Student: The target is cellulose synthase operon protein D from Enterobacteriaceae.

Target sequence: MNDAQLLKYFQSQQTQPGWFSLLHIMIESMVANAGEEESRQFLVQMGDTLAGRFPLPVARTVGELETQINGRLAIFNWGYIDIEASETAMLIRHMALPVPGEEAQQASWNNAFSAVLEGVYARWIRDQGGKPHVSLWRESSPSTTVVHFRYQISR

Starting minibinder: MTEQERIKLEYKEVYKLLKKIYKEVKKKGKATEEERLILRDLASLSFALASRMGNYSLAKDDPIVKYVVEKYIFN

Backbone model:
Amino acid sequence: MNDAQLLKYFQSQQTQPGWFSLLHIMIESMVANAGEEESRQFLVQMGDTLAGRFPLPVARTVGELETQINGRLAIFNWGYIDIEASETAMLIRHMALPVPGEEAQQASWNNAFSAVLEGVYARWIRDQGGKPHVSLWRESSPSTTVVHFRYQISR
Amino acid sequence: MTEQERIKLEYKEVYKLLKKIYKEVKKKGKATEEERLILRDLASLSFALASRMGNYSLAKDDPIVKYVVEKYIFN
Repeated sequence: MNDAQLLKYFQSQQTQPGWFSLLHIMIESMVANAGEEESRQFLVQMGDTLAGRFPLPVARTVGELETQINGRLAIFNWGYIDIEASETAMLIRHMALPVPGEEAQQASWNNAFSAVLEGVYARWIRDQGGKPHVSLWRESSPSTTVVHFRYQISR
Repeated sequence: MTEQERIKLEYKEVYKLLKKIYKEVKKKGKATEEERLILRDLASLSFALASRMGNYSLAKDDPIVKYVVEKYIFN
């Protein structure tokens, strides 16, 4: 088994094959029927709802928030994040996103799962700070397994 | 085998492959695009597995993981 095949094997351990395949089909069907933008908005709402079911303890620092988020991601087996904070923003770098084994499906999956994560992170951050709205968006995706989100810290 | 024992074994195998490819890249002085992508994903998995073990400092403080993350994920 070559190195690329071994990597794919390790990545496959993040998901349950039947359940993951069904989820992927459901998302593809949603996009086919409703279009990308409406599907994205619905997926963000699903992420918000999921985060509400798995609330974080109060975090007093960015480092504590990072630890709390990584605790939940470890339970989900959804990878790992790093938070780089400044006075005006937080950059959330999400690594080791679970991906489908078929490369042709990975970009559409990345888009859909990023939308779920936008909802998750926006909800978790809102619940920490109590602000009425949170400016959080997917800033970039350097690869199919890495997504960067930006949270704009308001004045 | 417990879930934690399985995760520890998986971390060990992921790290073994990461170290192998890192050494090959260091010896020849550069990484191909495929090697960069594989190194990036293996280092990312090392973080995720270490976090699930409750000991993410294993990945965060590891010099090979740090090198790959700085060079291929953050840049």

Tutor: All structures and binding effects here are computed estimates, still to be confirmed by experiment.

Student: In the binder, Glu13 on helix 1 and Leu45 on helix 2 both touch target Phe10. Is predicted binding lower or higher after mutating glutamate 13 to tyrosine and leucine 45 to threonine?

Tutor: Much lower than for the starting design, which remains the reference, our best so far. The variant has no reliable bound position. Threonine may cover the target's aromatic ring poorly, but either mutation could be responsible.

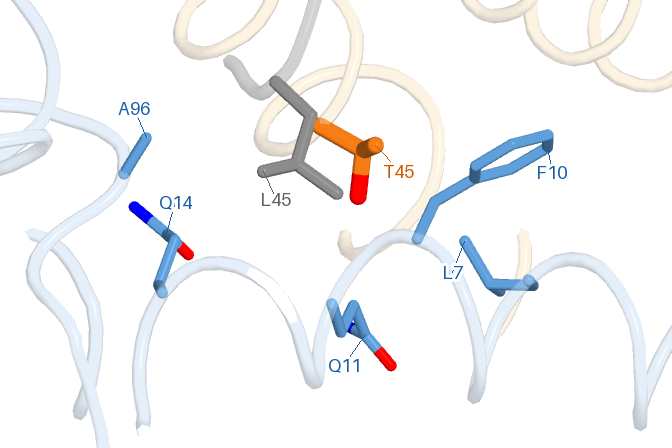
Leucine 45 to threonine near target Leu7, Phe10 and Gln14, with the old side chain gray, the new one orange and target residues blue. Only one of the repeated predictions is pictured each time, with dashes for its possible hydrogen bonds; the description keeps to bonds found in a majority of the models.

Student: Binder Glu10 on helix 1 touches target Gln13, and Phe74 in the binder's final loop touches target Asp82 and Arg93. Is glutamate 10 to aspartate with phenylalanine 74 to arginine favourable or unfavourable?

Tutor: Neither; the prediction looks neutral. Asp10 meets target Phe10, and binder Ser51 loses target Tyr80. Arg74 forms a salt bridge with target Asp82, perhaps offset by repulsion from neighbouring Arg93.

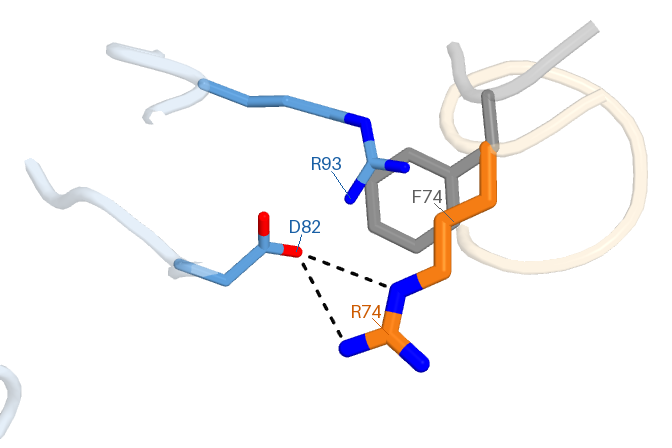
Phenylalanine 74 to arginine beside target Asp82 and Arg93.

Student: Binder Arg40 on helix 2 rests against target Ser143. Is binding preserved in the arginine 40 to isoleucine variant?

Tutor: Preserved and greatly improved, by prediction, so this becomes the reference. Ile40 only grazes target Ser143 and Val146, while binder Ile73 gains a backbone hydrogen bond to target His148. Removing a long, charged side chain may let the binder settle better against this loop.

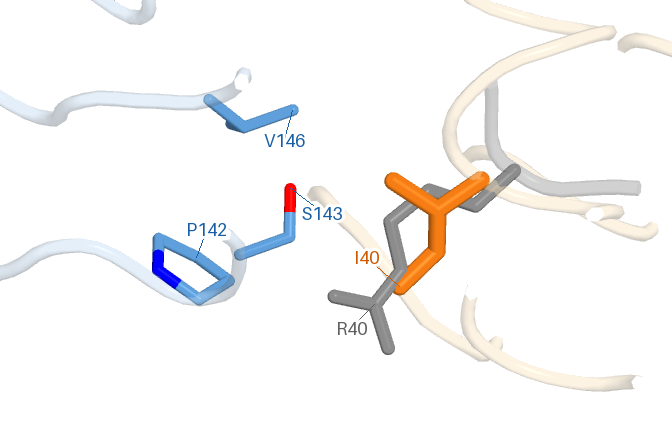
Arginine 40 to isoleucine near target Pro142, Ser143 and Val146.

Student: Binder Glu13 lies against target Phe10. Does glutamate 13 to asparagine leave binding intact?

Tutor: Yes, predicted binding is essentially untouched. Asn13 keeps that contact, suggesting the negative charge is dispensable.

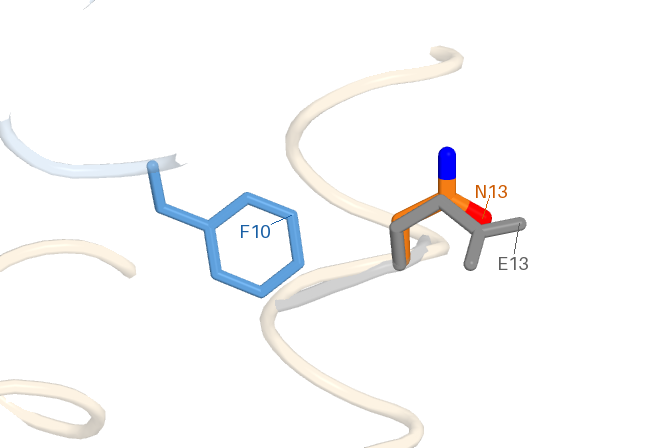
Glutamate 13 to asparagine beside target Phe10.

Student: Binder Leu17 on helix 1 touches target Asp3 and Leu6, and Arg52 on helix 2 touches target Ala74 and Asn77. How would leucine 17 to methionine with arginine 52 to histidine change engagement?

Tutor: It sharply weakens modelled engagement. Met17 trades target Asp3 for Leu7 and Phe10, and binder Glu10 also reaches that ring. His52 hydrogen-bonds to the backbone of target Ala74 but loses Asn77. The new contacts may fit less well than the old, though neither mutation can be singled out.

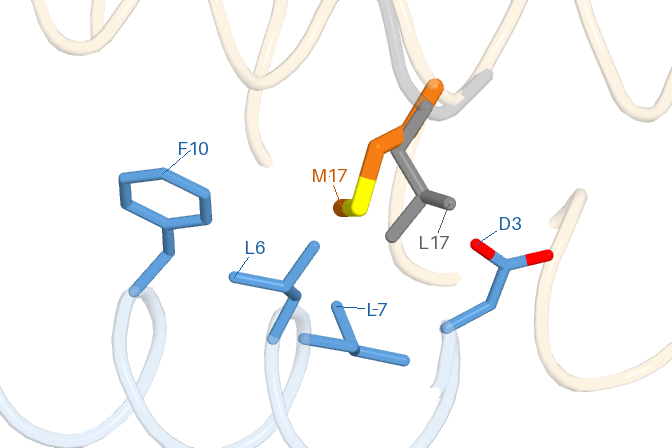
Leucine 17 to methionine among target Asp3, Leu6, Leu7 and Phe10.

Student: Binder Glu13 meets target Phe10, and binder Phe74 meets target Asp82 and Arg93. True or false: glutamate 13 to aspartate with phenylalanine 74 to valine would boost affinity.

Tutor: False; predicted affinity stays level. Asp13 still touches target Phe10, while Val74 keeps only target Arg93. An aromatic ring seems unnecessary in this binder loop.

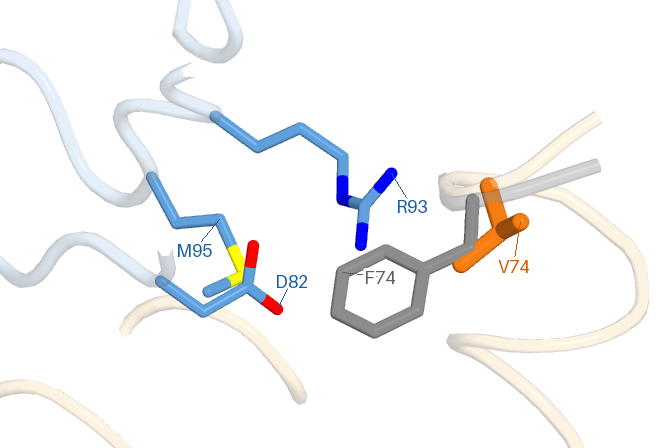
Phenylalanine 74 to valine near target Asp82, Arg93 and Met95.

Student: Binder Leu37 on helix 2 just brushes target Ser143, while Glu13 contacts target Phe10. Is binding lower or higher after glutamate 13 to methionine and leucine 37 to methionine?

Tutor: Neither; computed binding is essentially the same. Met13 retains target Phe10, and Met37 rests more fully on target Ser143. Extra hydrophobic contact with a small polar residue probably offers little.

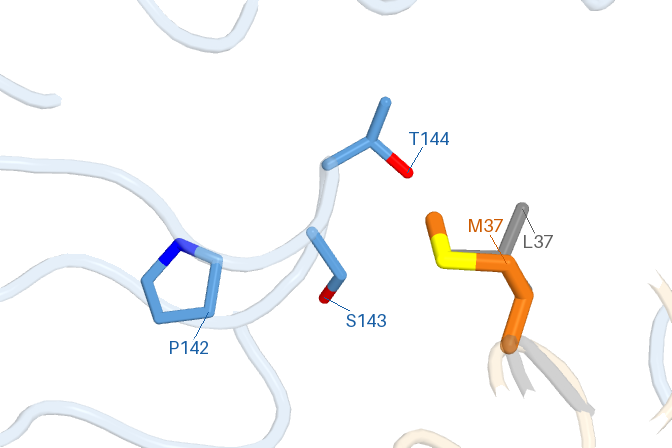
Leucine 37 to methionine beside target Pro142, Ser143 and Thr144.

Student: On binder helix 2, Phe47 touches target Tyr80 and Met95, and Ala48 sits against target Gly79. Is phenylalanine 47 to tryptophan with alanine 48 to asparagine favourable or unfavourable?

Tutor: Strongly unfavourable in the prediction. Trp47 keeps both partners, while Asn48 touches target Gly79 and Ala96 and hydrogen-bonds to Asn77. Both side chains grow, so crowding by either could outweigh the added bond.

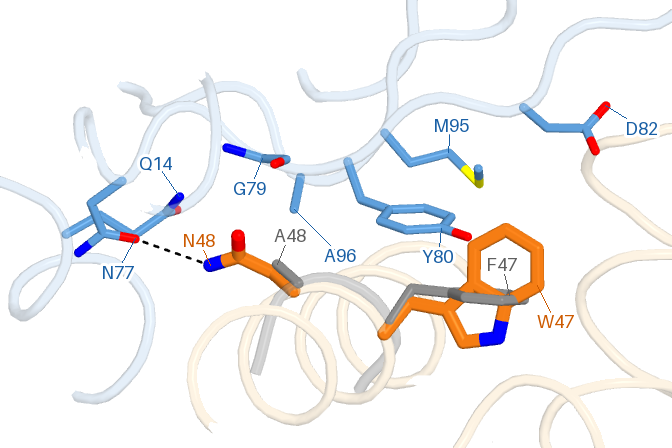
Phenylalanine 47 to tryptophan and alanine 48 to asparagine near target Asn77, Gly79, Tyr80 and Met95.

Student: On binder helix 1, Glu10 touches target Gln13, and Lys20 forms a salt bridge with target Asp3. Is binding preserved with glutamate 10 to phenylalanine and lysine 20 to leucine?

Tutor: No, predicted binding is reduced. The new phenylalanine touches target Phe10 and Gln13, and binder Leu42 also gains target Phe10, but Leu20 has no lasting partner. The lost salt bridge is a plausible cause, although this trial doesn't isolate it.

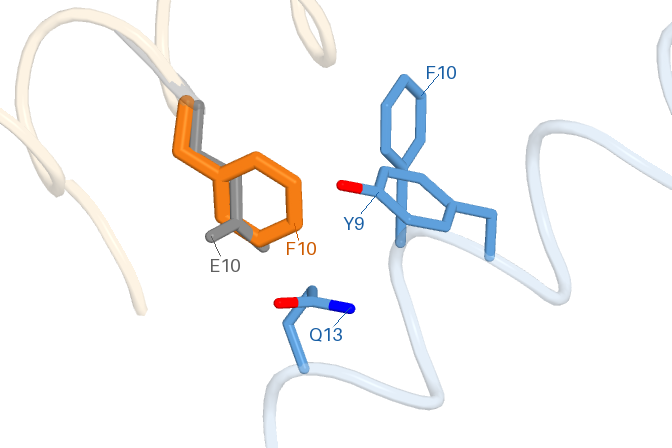
Glutamate 10 to phenylalanine beside target Tyr9, Phe10 and Gln13.

Student: Binder Phe74 lies against target Asp82 and Arg93. Does phenylalanine 74 to lysine leave binding intact?

Tutor: Yes, modelled binding is essentially unchanged. Lys74 touches only target Arg93, despite their like charges. So near the chain's end, it may be mobile enough to ease the repulsion.

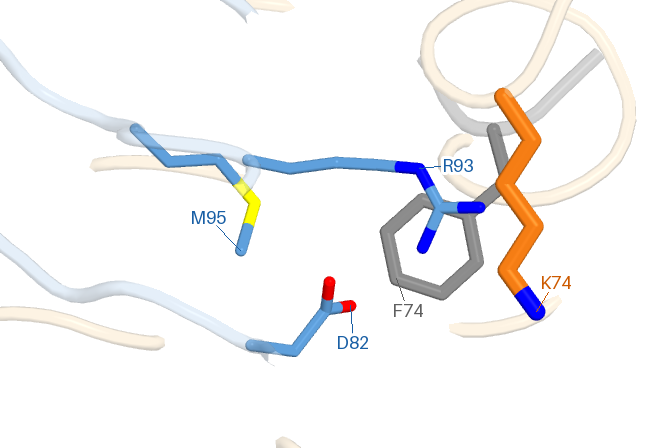
Phenylalanine 74 to lysine near target Asp82, Arg93 and Met95.

Student: Binder Val14 on helix 1 contacts target Phe10. How would valine 14 to phenylalanine change engagement?

Tutor: It weakens predicted engagement. Phe14 keeps the contact, but helix 2 changes partners. Binder Ile38 loses target Leu7, and binder Asp41 swaps its hydrogen bond from target Gln11 to Ser143. Binder Ser44 exchanges packing against target Ala96 for hydrogen bonds to that residue's backbone and target Thr145. The bulky ring probably nudges the binder out of place.

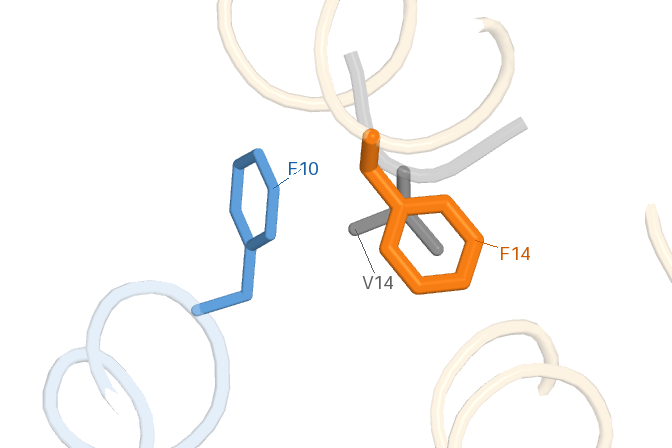
Valine 14 to phenylalanine beside target Phe10.

Student: Binder Arg6, early in helix 1, hardly reaches target Gln13. True or false: arginine 6 to glutamate would boost affinity.

Tutor: False; expected affinity stays level. Glu6 makes no persistent contact, so the position is probably too peripheral for a charge reversal to matter.

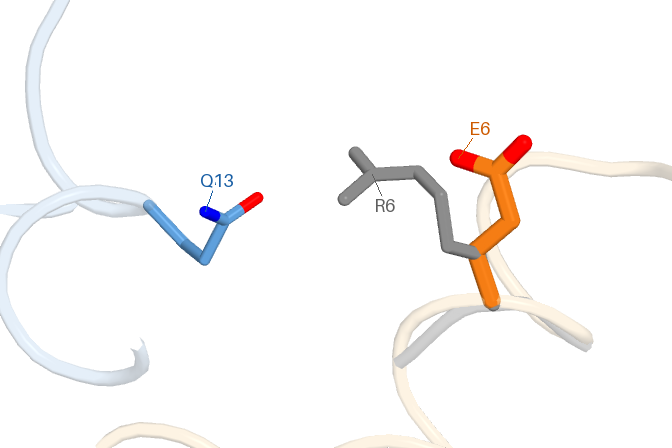
Arginine 6 to glutamate near target Gln13.

Student: Binder Ala48 faces target Gly79. Is binding lower or higher after alanine 48 to valine?

Tutor: Lower, by prediction. Val48 still touches target Gly79, but glycine allows a close approach that a branched side chain may obstruct. That also fits the earlier trial with asparagine here.

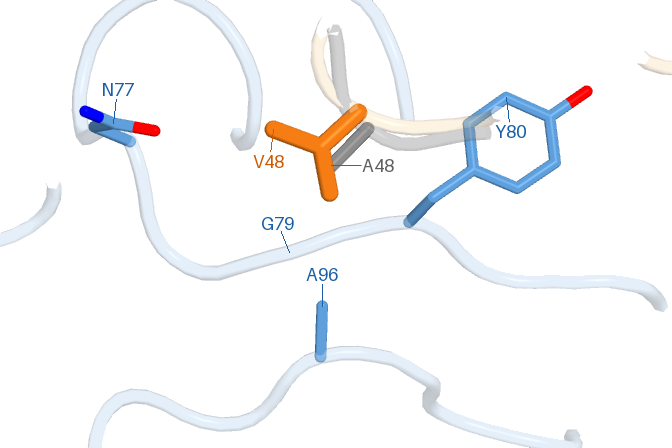
Alanine 48 to valine among target Asn77, Gly79, Tyr80 and Ala96.

Student: Binder Arg52 rests against target Ala74 and Asn77. Is arginine 52 to proline favourable or unfavourable?

Tutor: It is predicted to be very unfavourable. Pro52 keeps target Ala74 but loses Asn77, as histidine did. Proline also lacks a backbone hydrogen-bond donor and may distort helix 2.

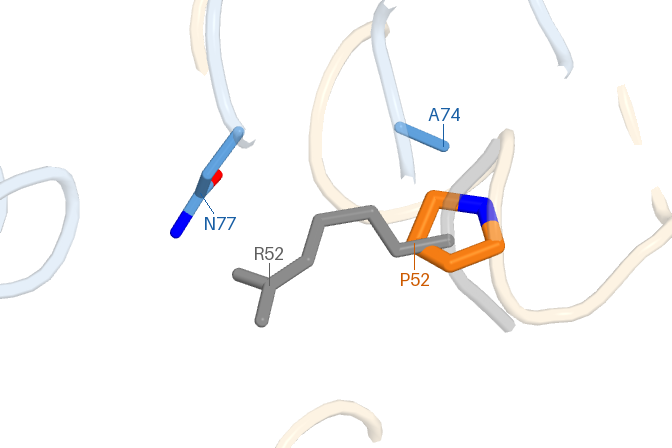
Arginine 52 to proline beside target Ala74 and Asn77.

Student: On binder helix 2, Asp41 and Leu42 both touch target Leu7. Asp41 also rests on target Thr145 and hydrogen-bonds to it and Gln11. Is binding preserved with aspartate 41 to proline and leucine 42 to tyrosine?

Tutor: No, predicted binding falls steeply, and no dependable arrangement of the complex emerges. Proline would remove those hydrogen bonds and could bend the helix, while tyrosine could crowd target Leu7. Their contributions can't be separated.

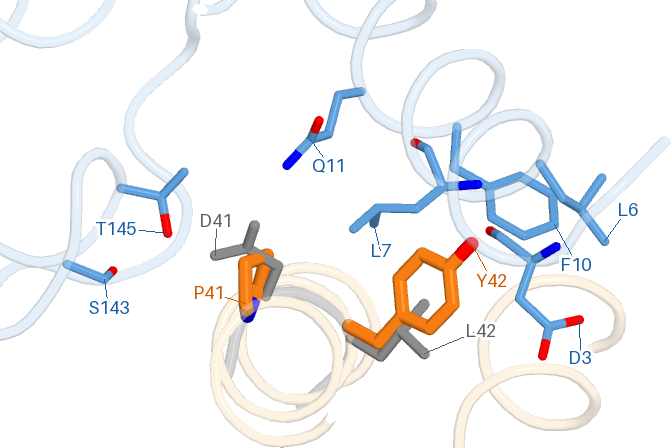
Aspartate 41 to proline and leucine 42 to tyrosine, overlaid on the reference's pose near target Leu7, Gln11 and Thr145.

Student: Binder Ile38 on helix 2 touches target Leu7, and binder Phe74 touches target Asp82 and Arg93. Does isoleucine 38 to glutamine with phenylalanine 74 to lysine leave binding intact?

Tutor: Yes, and it improves predicted binding, so both mutations join Ile40 in the reference. Gln38 keeps target Leu7, Lys74 sits against the like-charged target Arg93, and binder Ile21 loses target Asp3. Lys74 alone was neutral, which points to Gln38 or the combination, but the contacts don't explain the gain.

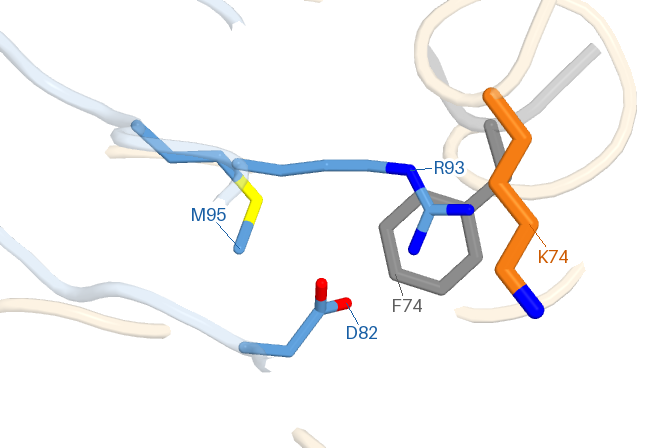
Phenylalanine 74 to lysine beside target Asp82, Arg93 and Met95.

Student: Binder Asp41 touches target Leu7 and hydrogen-bonds to Gln11 and Thr145. Further along helix 2, Ser51 touches target Tyr80. How would aspartate 41 to alanine with serine 51 to threonine change engagement?

Tutor: It weakens computed engagement. Ala41 keeps only target Leu7, Thr51 shifts to target Asn70, and binder Tyr56 loses target Tyr80. Binder Leu17 and Leu45 gain target Phe10 and Gln14, respectively. The missing hydrogen bonds, the reduced cover on Tyr80, or both may account for the drop.

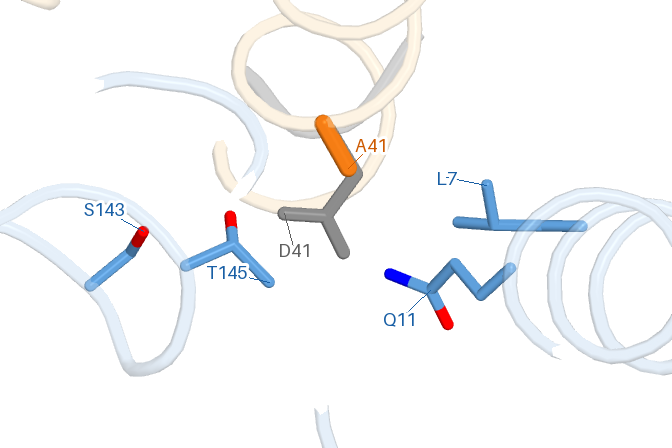
Aspartate 41 to alanine among target Leu7, Gln11, Ser143 and Thr145.

Student: On binder helix 2, Ser44 touches target Met95 and Ala96, and Phe47 touches target Tyr80 and Met95. True or false: serine 44 to glycine with phenylalanine 47 to leucine would boost affinity.

Tutor: True, predicted affinity goes up, and both mutations enter the reference. Gly44 only skims target Met95 and Ala96, while Leu47 keeps both of phenylalanine's partners. Less bulk may seat the helix more comfortably, though neither mutation is tested alone.

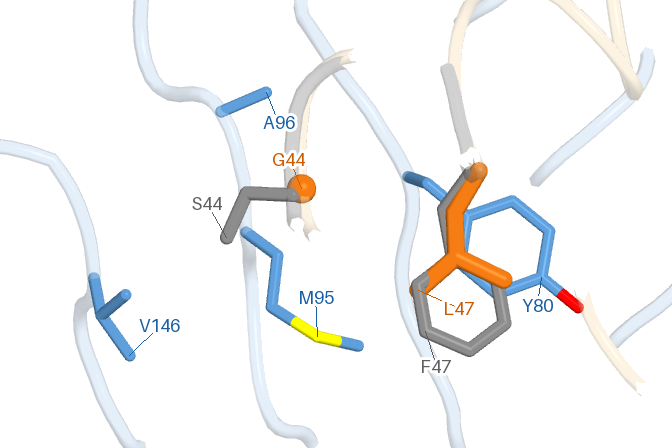
Serine 44 to glycine and phenylalanine 47 to leucine near target Tyr80, Met95, Ala96 and Val146.

Student: Which design is best overall?

Tutor: This last reference, which is predicted to bind far better than the start. It carries isoleucine 38 to glutamine, arginine 40 to isoleucine, serine 44 to glycine, phenylalanine 47 to leucine and phenylalanine 74 to lysine.

Final sequence: MTEQERIKLEYKEVYKLLKKIYKEVKKKGKATEEERLQLIDLAGLSLALASRMGNYSLAKDDPIVKYVVEKYIKN

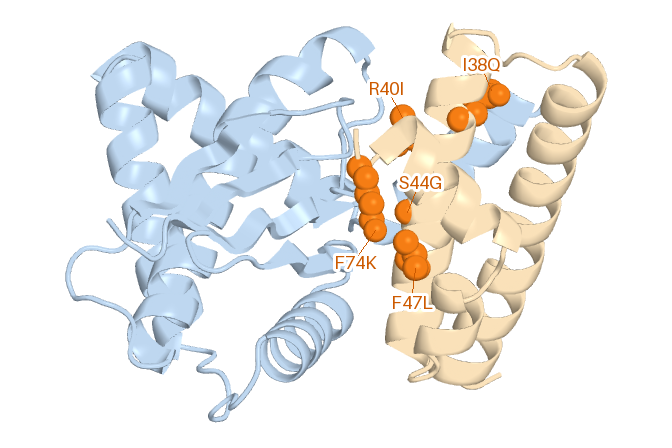
The whole final complex, with the target pale blue, the binder pale orange and side chains that differ from the start as orange spheres.

Student: What does this target want from a binder?

Tutor: The predictions favour moderately sized hydrophobic side chains against the target helix bearing Leu6, Leu7 and Phe10, supplied by binder Val14, Leu17, Leu42 and Leu45. They also favour keeping the binder's polar links: Asp41 to target Gln11 and Thr145, Lys20 to target Asp3, and Arg52 to target Asn77. Apart from Val14 and Arg52, that evidence comes from paired mutations.

On binder helix 2, the clearest preference is isoleucine over arginine at 40. Small alanine suits 48, glycine at 44 with leucine at 47 suits the surface around target Tyr80 and Met95, and glutamine appears helpful at 38. Binder positions 6, 13, 37 and 74 look more tolerant. The predictions argue against extra bulk at 14 or 48, proline in helix 2, and trading established polar links merely for more contacts.